The target was a MIP18 family-like domain-containing protein.

Target sequence: MTEEDQNAGTPERAAADGAQAPPQTEQDIKDAADVEEYLRDVIDPELGINVVDLGLVYDIFIDRSDGVKTAVINMTLTSPACPLTDMLEDQASVAVVNNGAADEVEINWVWIPPWGPHMITEEGREQLRALGFAV

Starting nanobody, numbered sequentially along the chain: QVQLVESGGGLVQPGGSLRLSCAASRSLSDFPVVGWYRQAPGKERESVASHSPGVEPLYADSVKGRFTISRDNAKNTVYLQMNSLKPEDTAVYYCTTLDLRVLRLSWGQGTQVTVSS

The two are predicted to dock like this:
């Protein structure tokens, strides 16, 4: 992908099997960007690197059905049999709701496209190097 | 997962050399990121060296110029050549691999290196 993959709000790896966004307002786009930033507090426990920098978050949108502001997050796991889904859902809910980016969080675990190492951000690679891995 | 077995540790005088080996149970071409960590008594584990094909090796500042990591894929073995050893290098040394396809670490059981008069 080219320079377009660096723009805020442009999904690099949109999920093919995830929830589809309803039309998004300008405020919804801003709120989704805030959600992404707060997800940097959600940590893969083995590496200690946040899920955004590991490239695990495929897309984020706001759903205002029923008058409740829900952050809908299509994300994946580094291992298909990961037992950590409940912990990651809890961390994401705390990070997003407590910072006021949404009233609720909905995580959809998605597998298409399959995650690969190219999805790790440069910030994630810098953190891997800081852990001592030549990447 | 891959199993890793370290060998080559021992007792050596300051200024001496040792070569550590790490045998992998599967092809190292499947695990391009390899490395060595060490843990001294009462301290946290620390990174020592890491190697990946096509990437400049990483070394801890405390070992740069003295230690060299290498690999031999035909033998499924990772090496750590340790020269000019100091008492501060005394630790258990662990071989590691990071499988980037699933972001999982594998660790060996360790080999003791003791640098002492």
């Amino acid at each position: 992908m080219t320079e377009e993959d660096q723009n805020a709000g442009t999904p690099e790896r949109a999920a093919a099997d995830g929830a589809q966004a309803p039309p998004q307002t300008e405020q919804d786009i801003k709120d989704a960007a805030d959600v992404e930033e707060y997800l940097r507090d959600v940590i893969d426990p083995e590496l200690g690197i946040n899920v955004v920098d590991l490239g695990l978050v495929y897309d984020i949108f706001i759903d205002r059905s029923d008058g409740v502001k829900t952050a809908v997050i299509n994300m994946t796991l580094t291992s298909p049999a990961c037992p950590l889904t409940d912990m990651l859902e809890d961390q994401a809910s705390v990070a997003v709701v407590n910072n006021g980016a949404a009233d609720e969080v909905e995580i959809n675990w998605v597998w298409i496209p399959p995650w690969g190492p190219h999805m790790i951000t440069e910030e994630g690679r810098e953190q891997l190097r800081a852990l001592g891995f030549a990447v | 997962q891959v199993q890793l077995v370290e060998s080559g540790g021992g007792l050596v005088q300051p200024g001496g050399s040792l070569r550590l080996s790490c045998a992998a149970s599967r092809s190292l071409s499947d695990f391009p990121v390899v490395g060595w960590y060490r843990q001294a008594p009462g301290k946290e584990r620390e990174s020592v060296a890491s190697h990946s094909p096509g990437v400049e090796p990483l070394y801890a500042d405390s070992v740069k110029g003295r230690f060299t990591i290498s690999r031999d894929n035909a033998k499924n073995t990772v090496y750590l050549q340790m020269n000019s050893l100091k008492p501060e290098d005394t630790a258990v040394y662990y071989c590691t691999t990071l499988d980037l396809r699933v972001l999982r670490l594998s660790w060996g059981q360790g080999t003791q290196v003791t640098v002492s008069s």

All structures and binding outcomes were computed predictions, not measurements.

The first variant was S29T+P32D, in CDR1, where neither S29 nor P32 had a steady contact with the target. When the pair was modeled, the complex was stabilized. The new residues also stayed clear of the target, but binder R101 came to rest against target P117, and binder S50 stopped packing against target F133 and A134. An indirect effect on loop shape was possible, though neither substitution could be credited alone. This variant became the current lead.

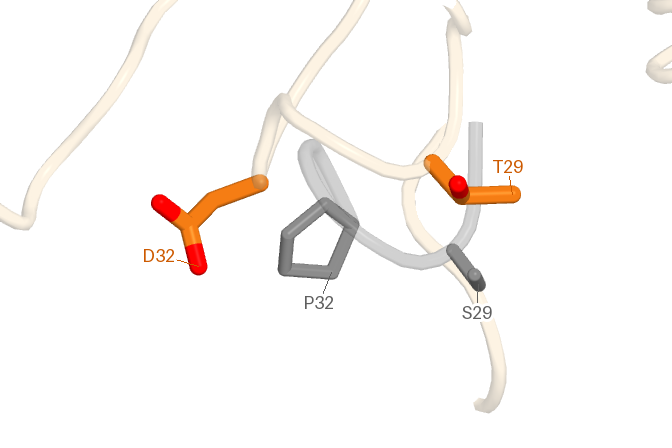
S29T+P32D, with no target residue near enough to draw; close-ups show old side chains in gray, new ones in orange and target residues in blue. In every panel, a dashed line is a polar contact in that particular model; the discussion ignores those that don't recur across predictions.

L103V changed a CDR3 leucine that lay against target L47, L54, T78 and W115. The substitution greatly weakened predicted binding. V103 kept target L47 and picked up D44 but lost the rest. Nearby, binder L100 and R101 left target P117, for W115 and a backbone hydrogen bond to T78, respectively. Valine is shorter and branches closer to the backbone, so it probably could not span this largely hydrophobic patch.

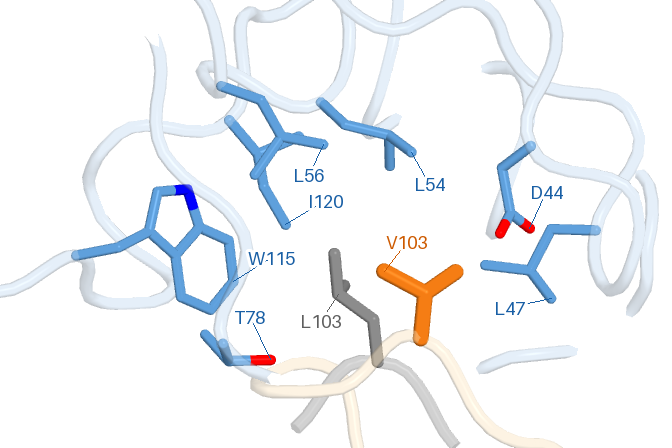
L103V with target D44, L47, L54, T78 and W115.

L58I+L100Q altered CDR2 L58, which touched target A134, and CDR3 L100, which touched target P117. Carrying both, the binder was expected to attach far less firmly than the current lead. No reliable pose emerged, so new contacts could not be read. A polar amide may have suited the proline ring poorly, or isoleucine may have fitted badly at 58; the effects were not separable.

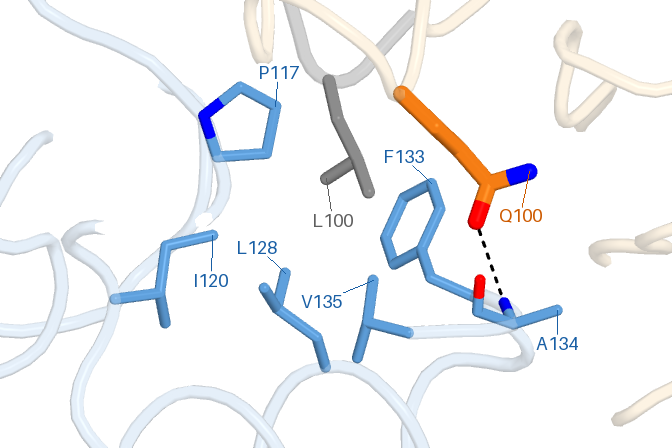
L100Q with target P117, I120, L128 and F133.

S50D replaced a CDR2 serine that hydrogen-bonded to the backbone of target G132 and A134. With aspartate there, predicted affinity fell sharply, and the binder could not be placed with confidence. Charged aspartate cannot donate a hydrogen bond as the serine hydroxyl does, and its extra size and charge were probably hard to bury against the target backbone.

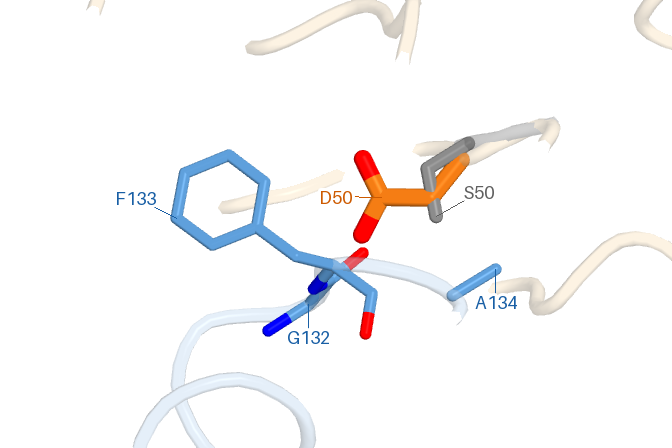
S50D laid onto the earlier design's pose, with target G132, F133 and A134.

L100I exchanged the CDR3 leucine on target P117 for its isomer. Relative to the current lead, it was predicted to bind worse. I100 sat against target L54 and W115 instead, while binder L103 lost target L47 and L54 and binder R101 lost P117. Binder L98 reached target L47, and hydrogen bonds formed from binder S47 and R101 to the backbone of target G132 and T78, respectively. The altered branching seemed to rearrange CDR3 at the expense of L103.

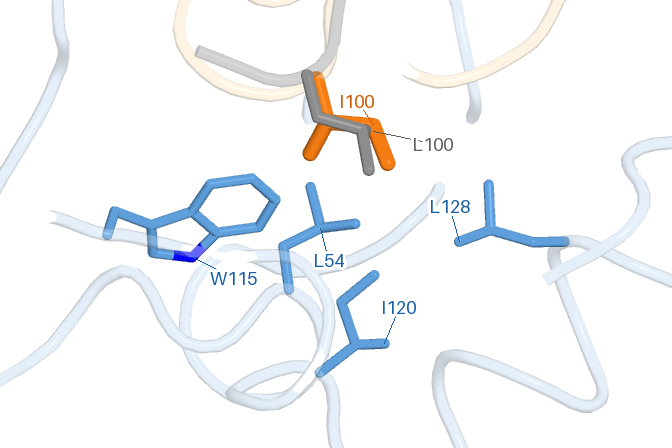
L100I, with the old binder laid onto the new pose, beside target L54, W115, I120 and L128.

S50Y put an aromatic ring in place of the CDR2 serine bonded to the backbone of target G132 and A134. In the computed assessment, this variant's binding was far weaker than that of the current lead, and it had no dependable pose. Tyrosine retains a hydroxyl but holds it much farther out. Together with S50D, this suggested a tight site suited to a small, neutral side chain.

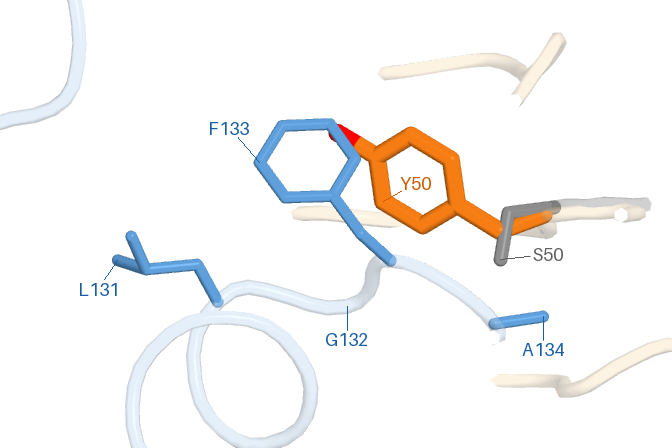
S50Y laid onto the earlier design's pose, with target L131, G132, F133 and A134.

L105G removed a CDR3 side chain that rested on target F133. When it was modeled, the complex was strongly destabilized, and the binder's position became uncertain. The likely costs were lost hydrophobic cover for the phenyl ring and a more flexible loop backbone.

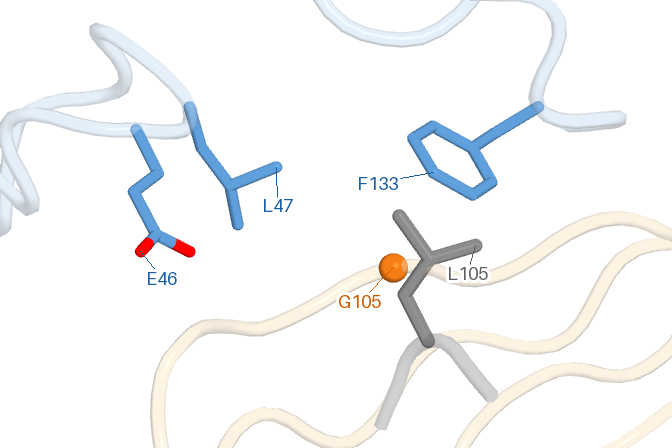
L105G with target E46, L47 and F133.

V33A shortened a CDR1 residue that also touched target F133. It had essentially no effect on predicted binding and was not carried forward. A33 still reached the ring, binder S50 now touched it too, and binder L100 gained target L128. A methyl group was apparently enough here, perhaps because neighboring residues compensated.

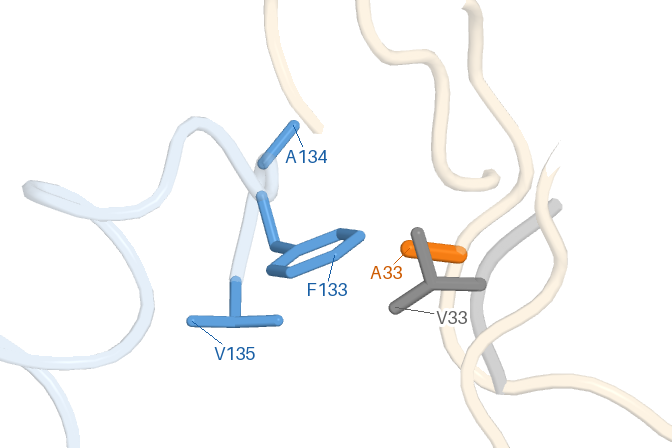
V33A with target F133, A134 and V135.

L100F enlarged the CDR3 residue lying on target P117. Carrying it, the binder was expected to attach less firmly. F100 kept P117 and spread over target L47, W115, I120, L128 and V135, and binder L98 gained L47. However, binder L103 again lost target L47 and L54, and binder R101 lost P117. As with isoleucine, new contacts at 100 seemed not to repay the disturbance to its neighbors.

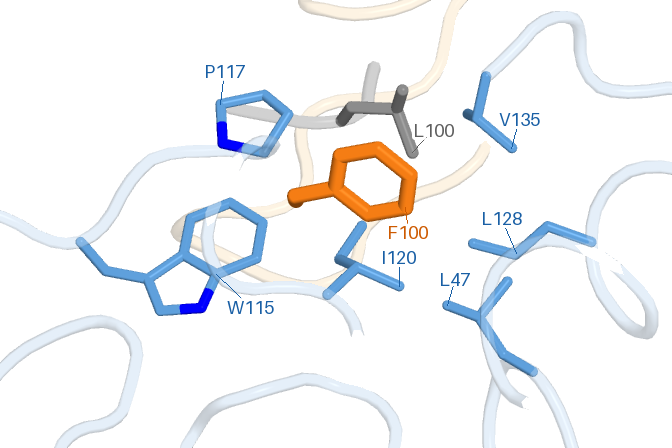
L100F with target L47, W115, P117, I120, L128 and V135.

L58Q introduced an amide in place of the CDR2 leucine touching target A134. With this substitution, computed affinity fell. Q58 kept that contact and added a hydrogen bond to the backbone of target R129. The bond may not have repaid the cost of stripping water from the amide, leaving leucine the better partner for a nonpolar alanine.

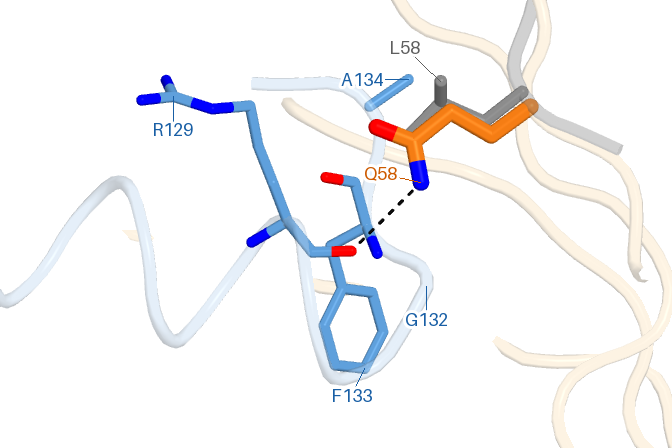
L58Q with target R129, G132, F133 and A134.

S52V replaced a CDR2 serine that lay against target A134 and hydrogen-bonded to its backbone. Relative to the current lead, the variant was predicted to bind far worse, and no trustworthy arrangement of the complex was found. Valine has no hydroxyl, so it probably left a target backbone group unpaired while crowding the site.

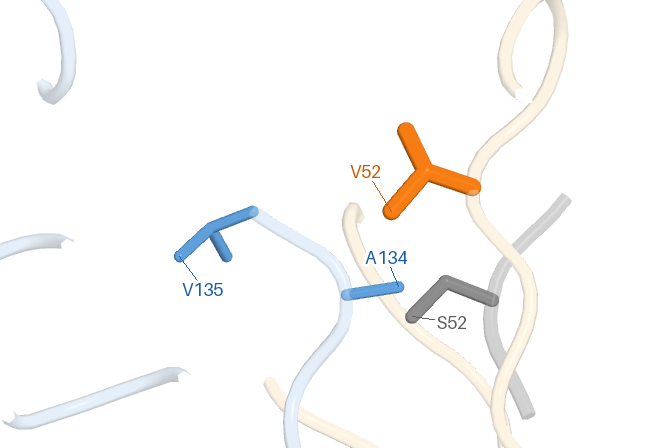
S52V with target A134 and V135.

L98I moved the branch point of a CDR3 side chain in contact with target F133. This variant's modeled binding was stronger than that of the current lead. I98 stayed on F133, while binder F31 gained target P117, binder V33 gained V135 and binder S50 gained F133. Binder S50 gave up its hydrogen bond to target G132, and binder R101 left P117. Isoleucine may have let the surrounding loops settle more snugly. L98I joined S29T+P32D in the current lead.

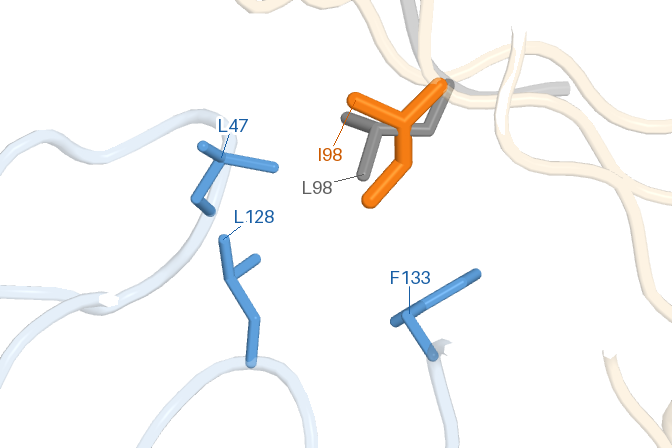
L98I with target L47, L128 and F133.

V102R placed a long, charged side chain at a CDR3 position whose backbone hydrogen-bonded to target T78. When it was modeled, the complex was stabilized. R102 only grazed T78, and no new interaction appeared, so the contacts did not explain the gain. V102R was added to the current lead.

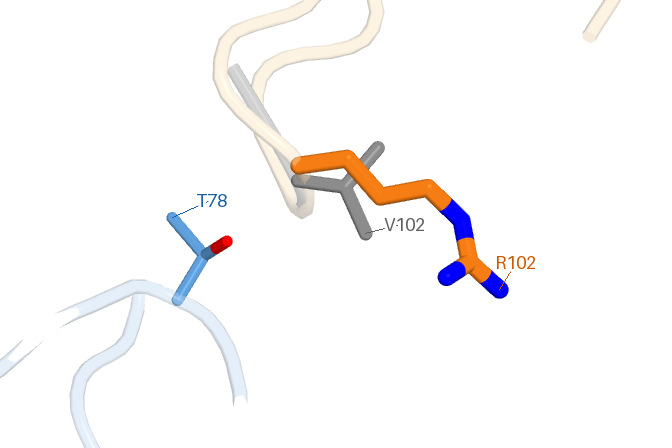
V102R with target T78.

T96K changed a threonine at the base of CDR3 that only brushed target F133. The substitution weakened predicted binding. K96 lay along F133 and hydrogen-bonded to the backbone of target G132, as did binder S50. Binder S52 and L105 gained packing on target A134 and L47, respectively, while binder L58 lost F133. Partly burying a charge beside the phenyl ring may have cost more than these contacts returned.

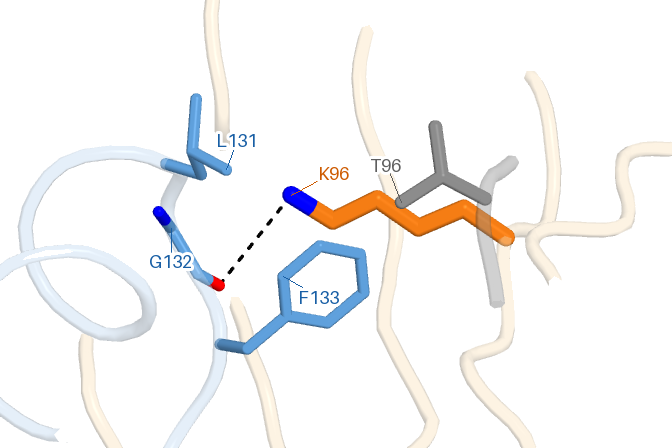
T96K with target L131, G132 and F133.

V33L+T96V altered CDR1 V33, which touched target F133 and V135, and CDR3 T96, at the edge of F133. Carrying both, the binder was expected to attach much less firmly. L33 contacted target G132 and F133, and V96 had no stable contact. Binder F31 lost target P117, and binder S50 lost both its packing and its hydrogen bond with target A134. The larger leucine may have pushed the target away from CDR2, but neither substitution was tested alone.

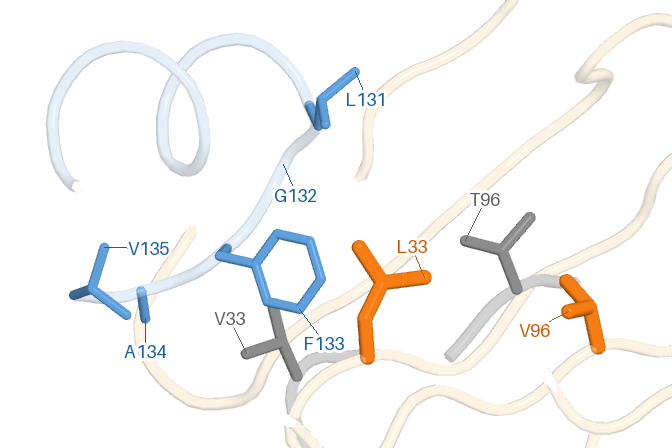
V33L+T96V with target L131, G132, F133, A134 and V135.

The best design overall was S29T+P32D+L98I+V102R. It was predicted to bind far better than the starting nanobody, with a confidently modeled interface.

Final sequence: QVQLVESGGGLVQPGGSLRLSCAASRSLTDFDVVGWYRQAPGKERESVASHSPGVEPLYADSVKGRFTISRDNAKNTVYLQMNSLKPEDTAVYYCTTIDLRRLRLSWGQGTQVTVSS

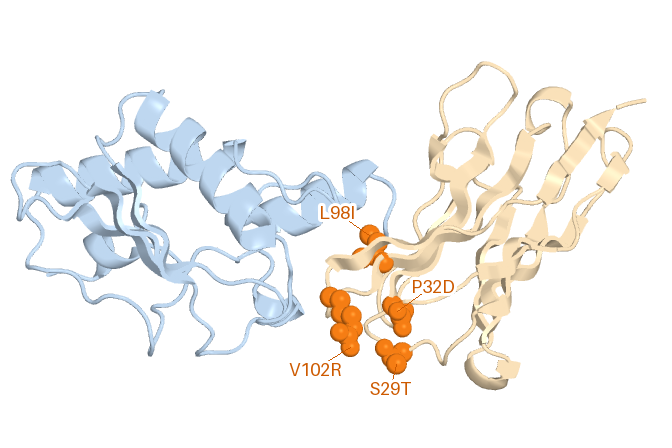
The whole final complex, with the target in pale blue, the binder in pale orange and side chains that differ from the start as orange spheres.

The predictions favored a binder that surrounded target F133 with uncharged, mostly hydrophobic side chains: V33, L58, I98, L105 and framework Y37, which also hydrogen-bonded to the backbone of target L131. Isoleucine was preferred to leucine at 98, and alanine was tolerated at 33. Small hydroxyl side chains at binder 50 and 52 suited the backbone of target A134. In CDR3, leucine was favored at 103 to span target L47, L54, T78 and W115, and at 100 to cover target P117 without disturbing binder L103. S29T+P32D and V102R were favored despite little or no direct contact.

The predictions disfavored replacing either interface serine, shortening 103 or 105, reshaping or enlarging 100, and introducing glutamine at 58, lysine at 96 or the pair V33L+T96V. Extra contacts alone were a poor guide when they displaced existing packing or brought polar groups onto a hydrophobic surface.